# Minibinder substitutions against ribosome-binding factor A

The target is ribosome-binding factor A from Chlamydia pneumoniae.

Target sequence: MTENRRIKRVNALLQEAIAKVILKDVKHPKISNLWITVTRVSLSKDLHSARVYVSVMPHENTKEEALEALKVSAGFIAHRASKNVVLKYFPELHFYLDDIFSPQDYIENLLWQIQEKEKS

Starting binder: HHISEKELKRIIERVKAILKVLKEMEKQGNAAAGVFRKIGYQILYLYVQHPRAAKIKYEAMKEKVEEYKEKDPELYKVLKRLVKALEKLFE

Here is the predicted structure of the unmutated complex.
Amino acid sequence: MTENRRIKRVNALLQEAIAKVILKDVKHPKISNLWITVTRVSLSKDLHSARVYVSVMPHENTKEEALEALKVSAGFIAHRASKNVVLKYFPELHFYLDDIFSPQDYIENLLWQIQEKEKS
Amino acid sequence: HHISEKELKRIIERVKAILKVLKEMEKQGNAAAGVFRKIGYQILYLYVQHPRAAKIKYEAMKEKVEEYKEKDPELYKVLKRLVKALEKLFE
């Protein structure tokens, strides 16, 4: 297994575990009534920290407060998520807003790519 | 991931048709329809990247949709179509 493929596998495990905790275990007033989606996780090369990118809906003015609540809760989230995965150690979590990425644009590009393959 | 690219394309196109209905409802003043349209695209994206994370989001959406049965029956009908179309990703 290459280093890149191993990191991708760990990123997927982290994303699943963190998403479960945010959905089920975080009872913060600034989070509980919002749609928070973990859109990607980027594990550091040394495997000691992970950048966690989140989308917050529906209110634009609530996303900064939600991000701060996630940052304050990072230790709790990491602790709970570590119990839901089989990892040698669990990285320190750092939360960021993912407000540039468009799932719609991603899916439209994917459809175009599939259609182009069918033409050949 | 157990479905072909051709089947994935067909499911995505079916979901998109429903998301277009939600977009029109949002234009007519239904803010909740707009939120669910974005969630639909998020689930599609997550499925391609990390199917297990997609399943978590899908189950959360399914539960939330049921809150609209009495609250907004016309939106509920469209959302149930969305739930059914997305379900095919997880069979």

All structures and binding effects here are computed; none are measured.

## 1. Lys16→Arg/Leu19→Val/Val35→Arg/Lys57→His

In the starting binder, the first baseline, Lys16 forms a salt bridge with target Glu108, Val35 touches target Pro58, and Lys57 hydrogen-bonds to target Thr37. Binder Leu19 has no lasting target contact.

Per the model, binding moves neither up nor down appreciably. Arg16 keeps the bridge, Arg35 only grazes the target, and His57 trades the hydrogen bond for packing against target Ala19, Leu23 and Thr37, perhaps an even exchange.

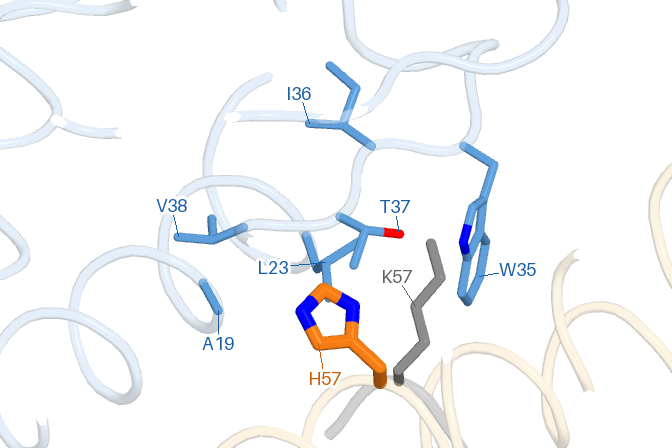
Lys57→His (old side chain gray, new orange) with target Ala19, Leu23 and Thr37 (blue). Here and below, any dashes link polar atoms that lie close in one sampled model; a bond that most other predictions lack is treated as absent in the text.

## 2. Lys16→Arg/His50→Asn/Ala53→Val/Lys57→His

Two substitutions recur, joined by changes to loop residue His50, which contacts target Ala12 and Gln15, and Ala53, which grazes that glutamine.

Affinity will probably increase, and this mutant becomes the baseline. Asn50 hydrogen-bonds to the target's Gln15 and Ala12 backbone, while Val53 rests against target Gln15 and Glu16. Comparison with mutant 1 suggests that this pair fits the target helix better, though neither is isolated.

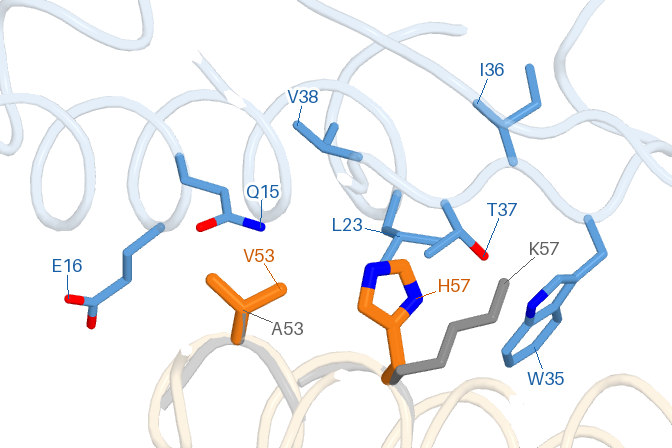
Lys57→His/Ala53→Val with target Gln15, Glu16, Leu23 and Trp35.

## 3. Glu13→Lys/Val35→Arg/Arg37→Lys/Gln49→Glu

Binder Glu13 grazes target Leu111 and Val35 touches target Pro58. Arg37 and Gln49 hydrogen-bond to target Gln104 and Tyr106, respectively.

The modelled mutant is seemingly no different as a binder. Lys13 and Glu49 add packing on target Leu111 and Tyr106, possibly offsetting the hydrogen bond that Lys37 loses.

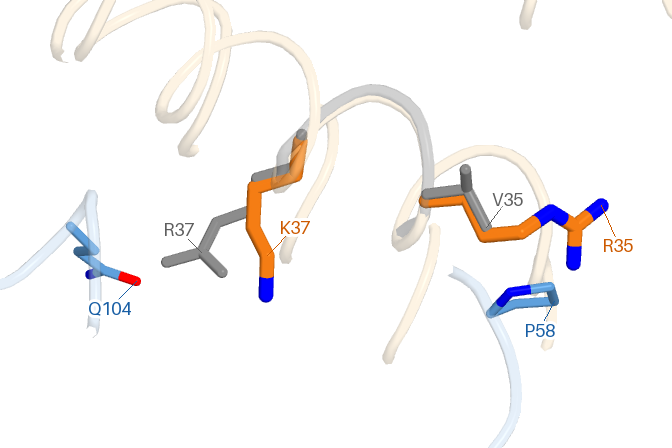
Val35→Arg/Arg37→Lys with target Pro58 and Gln104.

## 4. Val35→Arg/Arg37→Lys/Ile56→Leu

The same pair near target Pro58 and Gln104 accompanies a change to helix 3's Ile56, which lies against target Glu16 and Lys20.

With these introduced, predicted affinity holds about steady. Leu56 meets target Ala19 and Lys20, apparently swapping one contact for a similar one, and Lys37 again disengages.

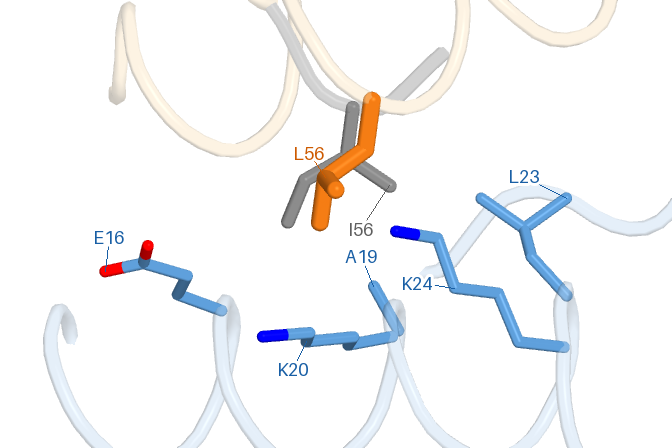
Ile56→Leu with target Glu16, Ala19 and Lys20.

## 5. Ile39→Glu/Gln42→His/Val48→Asp/Gln49→Ile

On binder helix 2, Ile39 touches target Trp35, and Gln42 hydrogen-bonds to target Trp35, Thr37 and Ser55. Binder Val48 and Gln49 meet target Tyr106.

These substitutions leave computed affinity essentially unchanged. Hydrogen bonds vanish at positions 42 and 49, but may be compensated by new ones from Glu39 to target Trp35 and Thr37, and from Asp48 to target Tyr106.

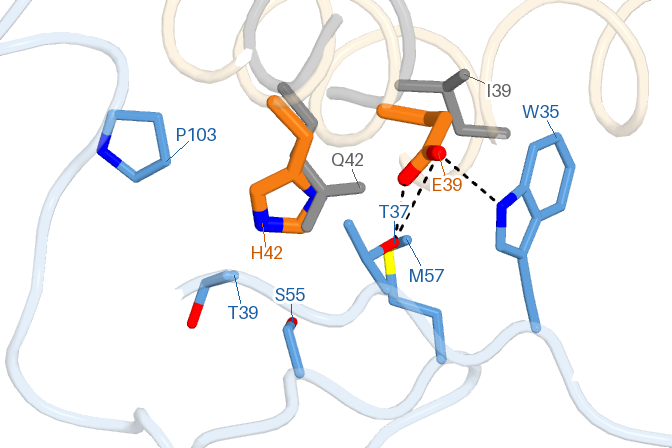
Gln42→His/Ile39→Glu with target Trp35, Thr37 and Ser55.

## 6. Gln49→Glu/Ile56→Leu

Binder Gln49 hydrogen-bonds to target Tyr106, and Ile56 contacts target Glu16 and Lys20.

Per the model, binding moves slightly upward, and both substitutions enter the baseline. Glu49 keeps the bond and adds packing on the tyrosine, Leu56 retains target Lys20, and binder Tyr45 regains target Thr39. Helix 2 may sit more snugly, although each substitution has also appeared in a neutral mutant.

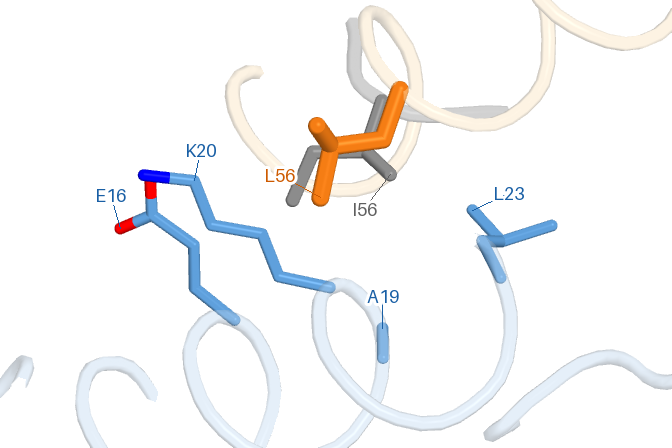
Ile56→Leu with target Glu16, Lys20 and Leu23.

## 7. Val35→Arg/Arg37→Lys/Val65→Ala

Binder Val35 now grazes target Met57, Arg37 bonds to target Gln104, and Val65 has no stable target contact.

Affinity will probably decrease. Arg35 reaches target Pro58 and Lys37 loses its bond, as in neutral mutants 3 and 4. The contacts therefore explain little; the smaller Ala65 may weaken the binder's own packing.

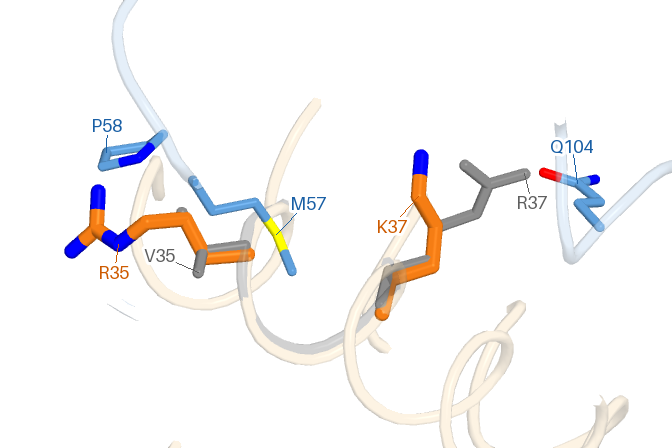
Val35→Arg/Arg37→Lys with target Met57, Pro58 and Gln104.

## 8. Val35→Arg/Gln42→Glu

Binder Val35 skims target Met57, while Gln42 hydrogen-bonds to the target's strands at Trp35, Thr37 and Ser55.

Modelled in complex, the mutant seems to bind about equally well. Arg35 touches target Pro58 and Glu42 keeps the same bonding partners, suggesting that a carboxylate serves as well as an amide here.

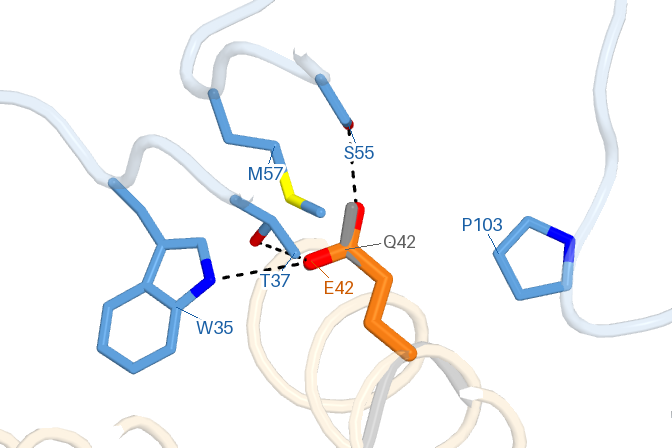
Gln42→Glu with target Trp35, Thr37 and Ser55.

## 9. Ile12→Ala/Val15→Leu/Leu19→Val/Val35→Arg

In binder helix 1, Ile12 touches target Leu111, while Val15 and Leu19 lack lasting target contacts. Val35 grazes target Met57.

With these introduced, predicted affinity falls, despite a hydrogen bond from Arg35 to the backbone of target Pro58. Ala12 still touches the leucine, but binder Lys9 and Arg16 lose packing. A smaller residue 12 or altered internal packing may unsettle helix 1.

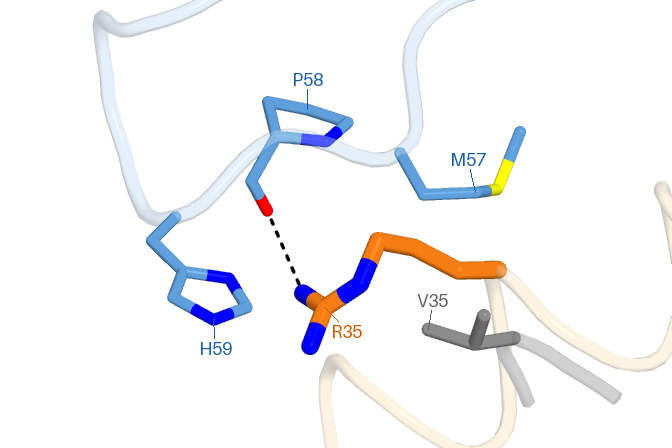
Val35→Arg with target Met57, Pro58 and His59.

## 10. Arg16→Lys/Ile39→Thr/Gln42→Glu/His57→Lys

Binder Arg16 pairs with target Glu108; binder Ile39, Gln42 and His57 all contact target Trp35.

Introducing these leaves expected affinity about the same. Lys16 keeps the salt bridge, Thr39 still touches the tryptophan, and Glu42 and Lys57 both bond to target Thr37, which may make up for lost contacts.

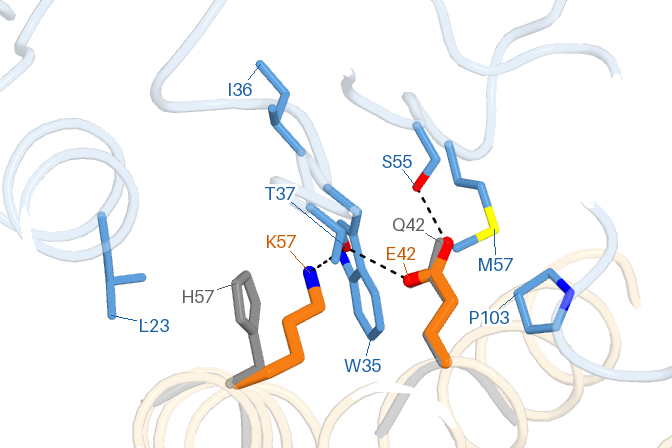
Gln42→Glu/His57→Lys with target Trp35, Thr37 and Ser55.

## 11. Tyr41→Trp/Gln42→Glu/Leu44→Met

Binder Tyr41 covers target Pro103, Gln104 and Ile107. Binder Leu44 shares that isoleucine, and Gln42 bonds to the target's strands.

Per the model, binding edges upward, making this the baseline. Trp41 and Met44 keep their predecessors' partners, and Glu42 bonds to target Thr37 and Ser55. A broader ring and flexible methionine may fit this largely nonpolar patch better, but their contributions are not separated.

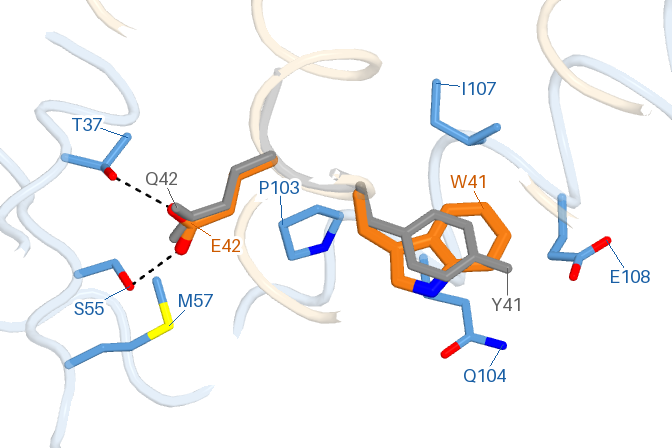
Gln42→Glu/Tyr41→Trp with target Thr37, Ser55, Pro103 and Ile107.

## 12. Ile12→Ala/Val35→Lys/Trp41→Tyr/Glu49→Gln

Binder Ile12 and Trp41 both touch target Ile107, while Val35 meets target Met57 and Glu49 meets target Tyr106.

Affinity is expected to decrease. Ala12 no longer reaches the isoleucine, and Lys35 and Gln49 pack less, although Tyr41 bonds to target Glu108. Ile12→Ala, shared with mutant 9, is a plausible cause because it removes hydrophobic bulk.

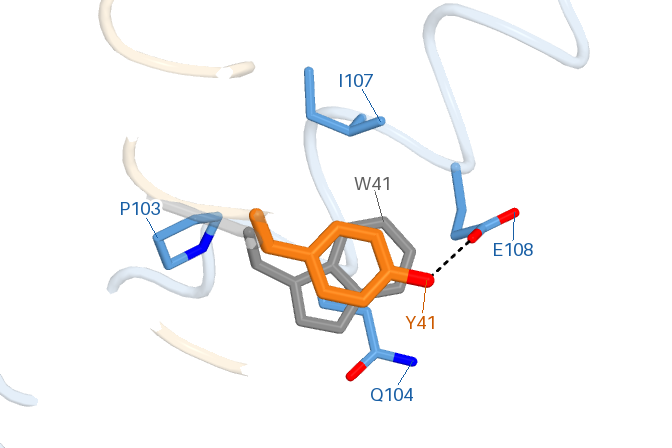
Trp41→Tyr with target Pro103, Ile107 and Glu108.

## 13. Trp41→Val/Lys64→Asn

Binder Trp41 spans target Pro103, Gln104 and Ile107, and binder Lys64 leans on target Trp35.

The modelled mutant is seemingly a weaker binder. Val41 touches target Pro103 and Tyr106 but misses Gln104 and Ile107, and Asn64 scarcely reaches the tryptophan. Both shorter side chains probably bury less surface.

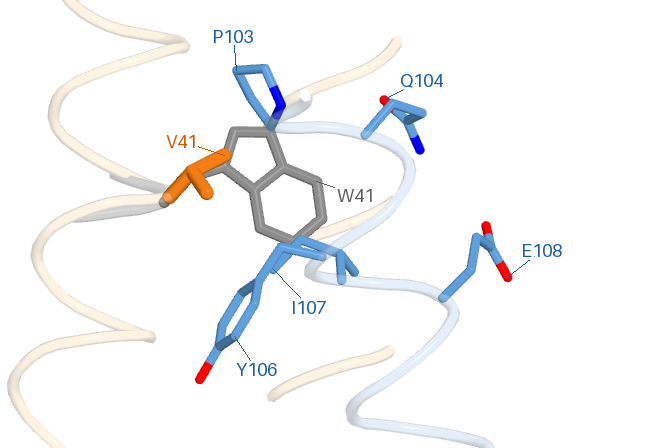
Trp41→Val with target Pro103, Tyr106 and Ile107.

## 14. Arg37→Ser/Trp41→Arg/Met44→Ile

Binder Arg37 now only brushes target Gln104, while Trp41 and Met44 share target Ile107.

With these introduced, computed affinity falls. Ser37 has no lasting contact, Ile44 retains the isoleucine, and Arg41 loses target Pro103. A charged chain may be a poor replacement for a ring against proline, though binder helix 1 also shifts its contacts.

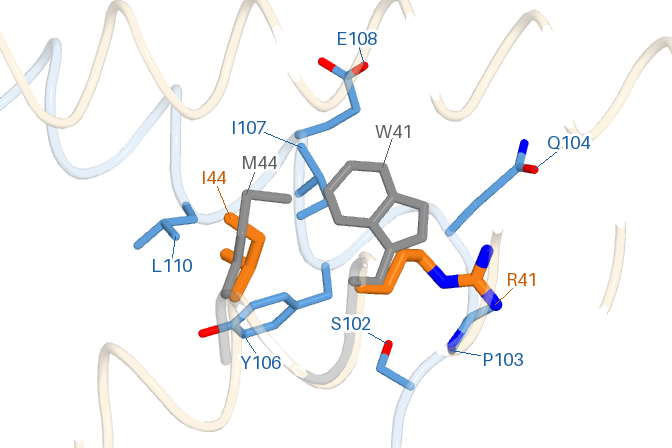
Trp41→Arg/Met44→Ile with target Pro103, Gln104 and Ile107.

## 15. Glu5→Lys/Trp41→Tyr/Glu42→Phe/Leu56→Ile

Binder Glu5 forms a salt bridge with target Lys117, and Glu42 bonds to target Thr37 and Ser55. Binder Trp41 covers target Pro103, and Leu56 touches target Lys20.

These substitutions decrease predicted affinity. Lys5 now faces a like charge, and Phe42 packs widely but forms no hydrogen bonds. Either could explain the decline, whereas Tyr41 and Ile56 are tolerated in earlier baselines.

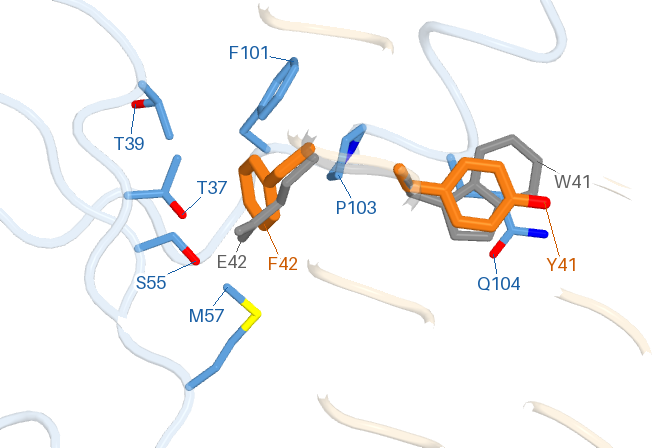
Glu42→Phe/Trp41→Tyr with target Thr37, Ser55, Phe101 and Pro103.

## 16. Arg16→Lys/Trp41→Tyr/Val53→Ala/His57→Lys

These binder positions revert to their starting residues. In the baseline, their target partners include Glu108, Pro103, Gln15 and Trp35, respectively.

Per the model, binding moves little either way, and each restored residue keeps that partner. Of mutant 2's substitutions only Asn50 remains, indirect evidence that it matters to that gain.

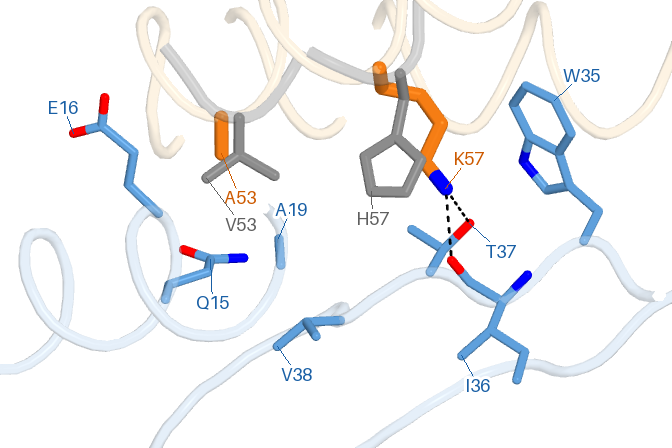
His57→Lys/Val53→Ala with target Gln15, Trp35 and Thr37.

## 17. Gln28→Met/Ala31→Ile/Trp41→Tyr

Binder Gln28 and Ala31 make no stable target contact; Trp41 lies on target Pro103, Gln104 and Ile107.

Affinity is predicted to stay put. Met28 and Ile31 remain unengaged and Tyr41 covers the same patch, suggesting that either aromatic ring suffices.

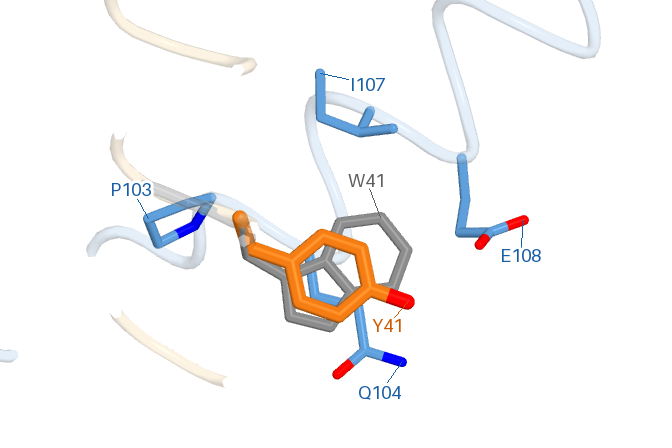
Trp41→Tyr with target Pro103, Gln104 and Ile107.

## 18. Val35→Met/Glu49→Gln

Binder Val35 touches target Met57, and Glu49 bonds to target Tyr106.

The modelled mutant seems much the same as a binder. Met35 and Gln49 preserve those interactions, which may explain the tolerance, although binder Arg16 loses its salt bridge.

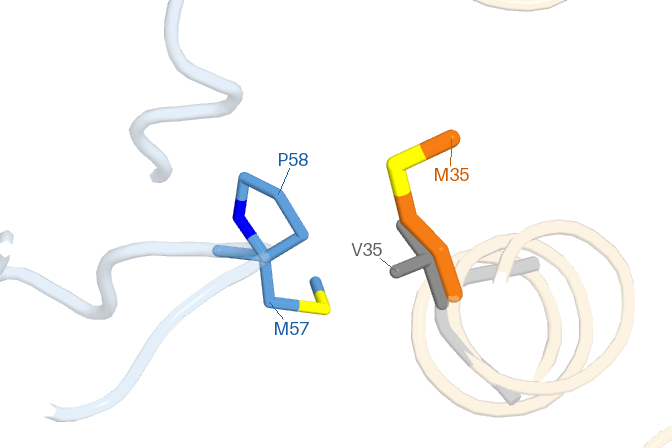
Val35→Met with target Met57 and Pro58.

## The resulting design and what the target wants

Mutant 11 is the overall best, predicted to bind far better than the start. It carries Lys16→Arg/Tyr41→Trp/Gln42→Glu/Leu44→Met/Gln49→Glu/His50→Asn/Ala53→Val/Ile56→Leu/Lys57→His.

Final binder: HHISEKELKRIIERVRAILKVLKEMEKQGNAAAGVFRKIGWEIMYLYVENPRVAKLHYEAMKEKVEEYKEKDPELYKVLKRLVKALEKLFE

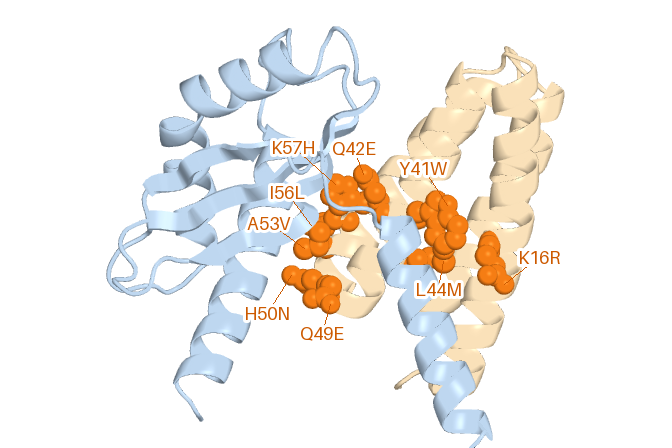
The final complex, with the target pale blue, the binder pale orange and substituted side chains as orange spheres.

On binder helix 2, the predictions favor Trp or Tyr at 41 and Met or Leu at 44, over the target's Pro103 and Ile107 patch. Glu or Gln suits 42, bonding to target Thr37 and Ser55, and also 49, bonding to target Tyr106. Binder Tyr45 is central to the modelled interface but is never varied.

In the binder's loop, they appear to favor Asn50 against target Ala12 and Gln15, while position 57 accepts His or Lys. On helix 1, they favor hydrophobic Ile12 and complementary charges: Glu5, Lys9 and a basic residue 16, facing target Lys117, Glu118 and Glu108. Binder position 35 is permissive.

The predictions argue against Lys5, Ala12, Val41, Arg41 and Phe42 in the binder, and perhaps against shortening Lys64 or Val65, though each is seen only alongside other substitutions.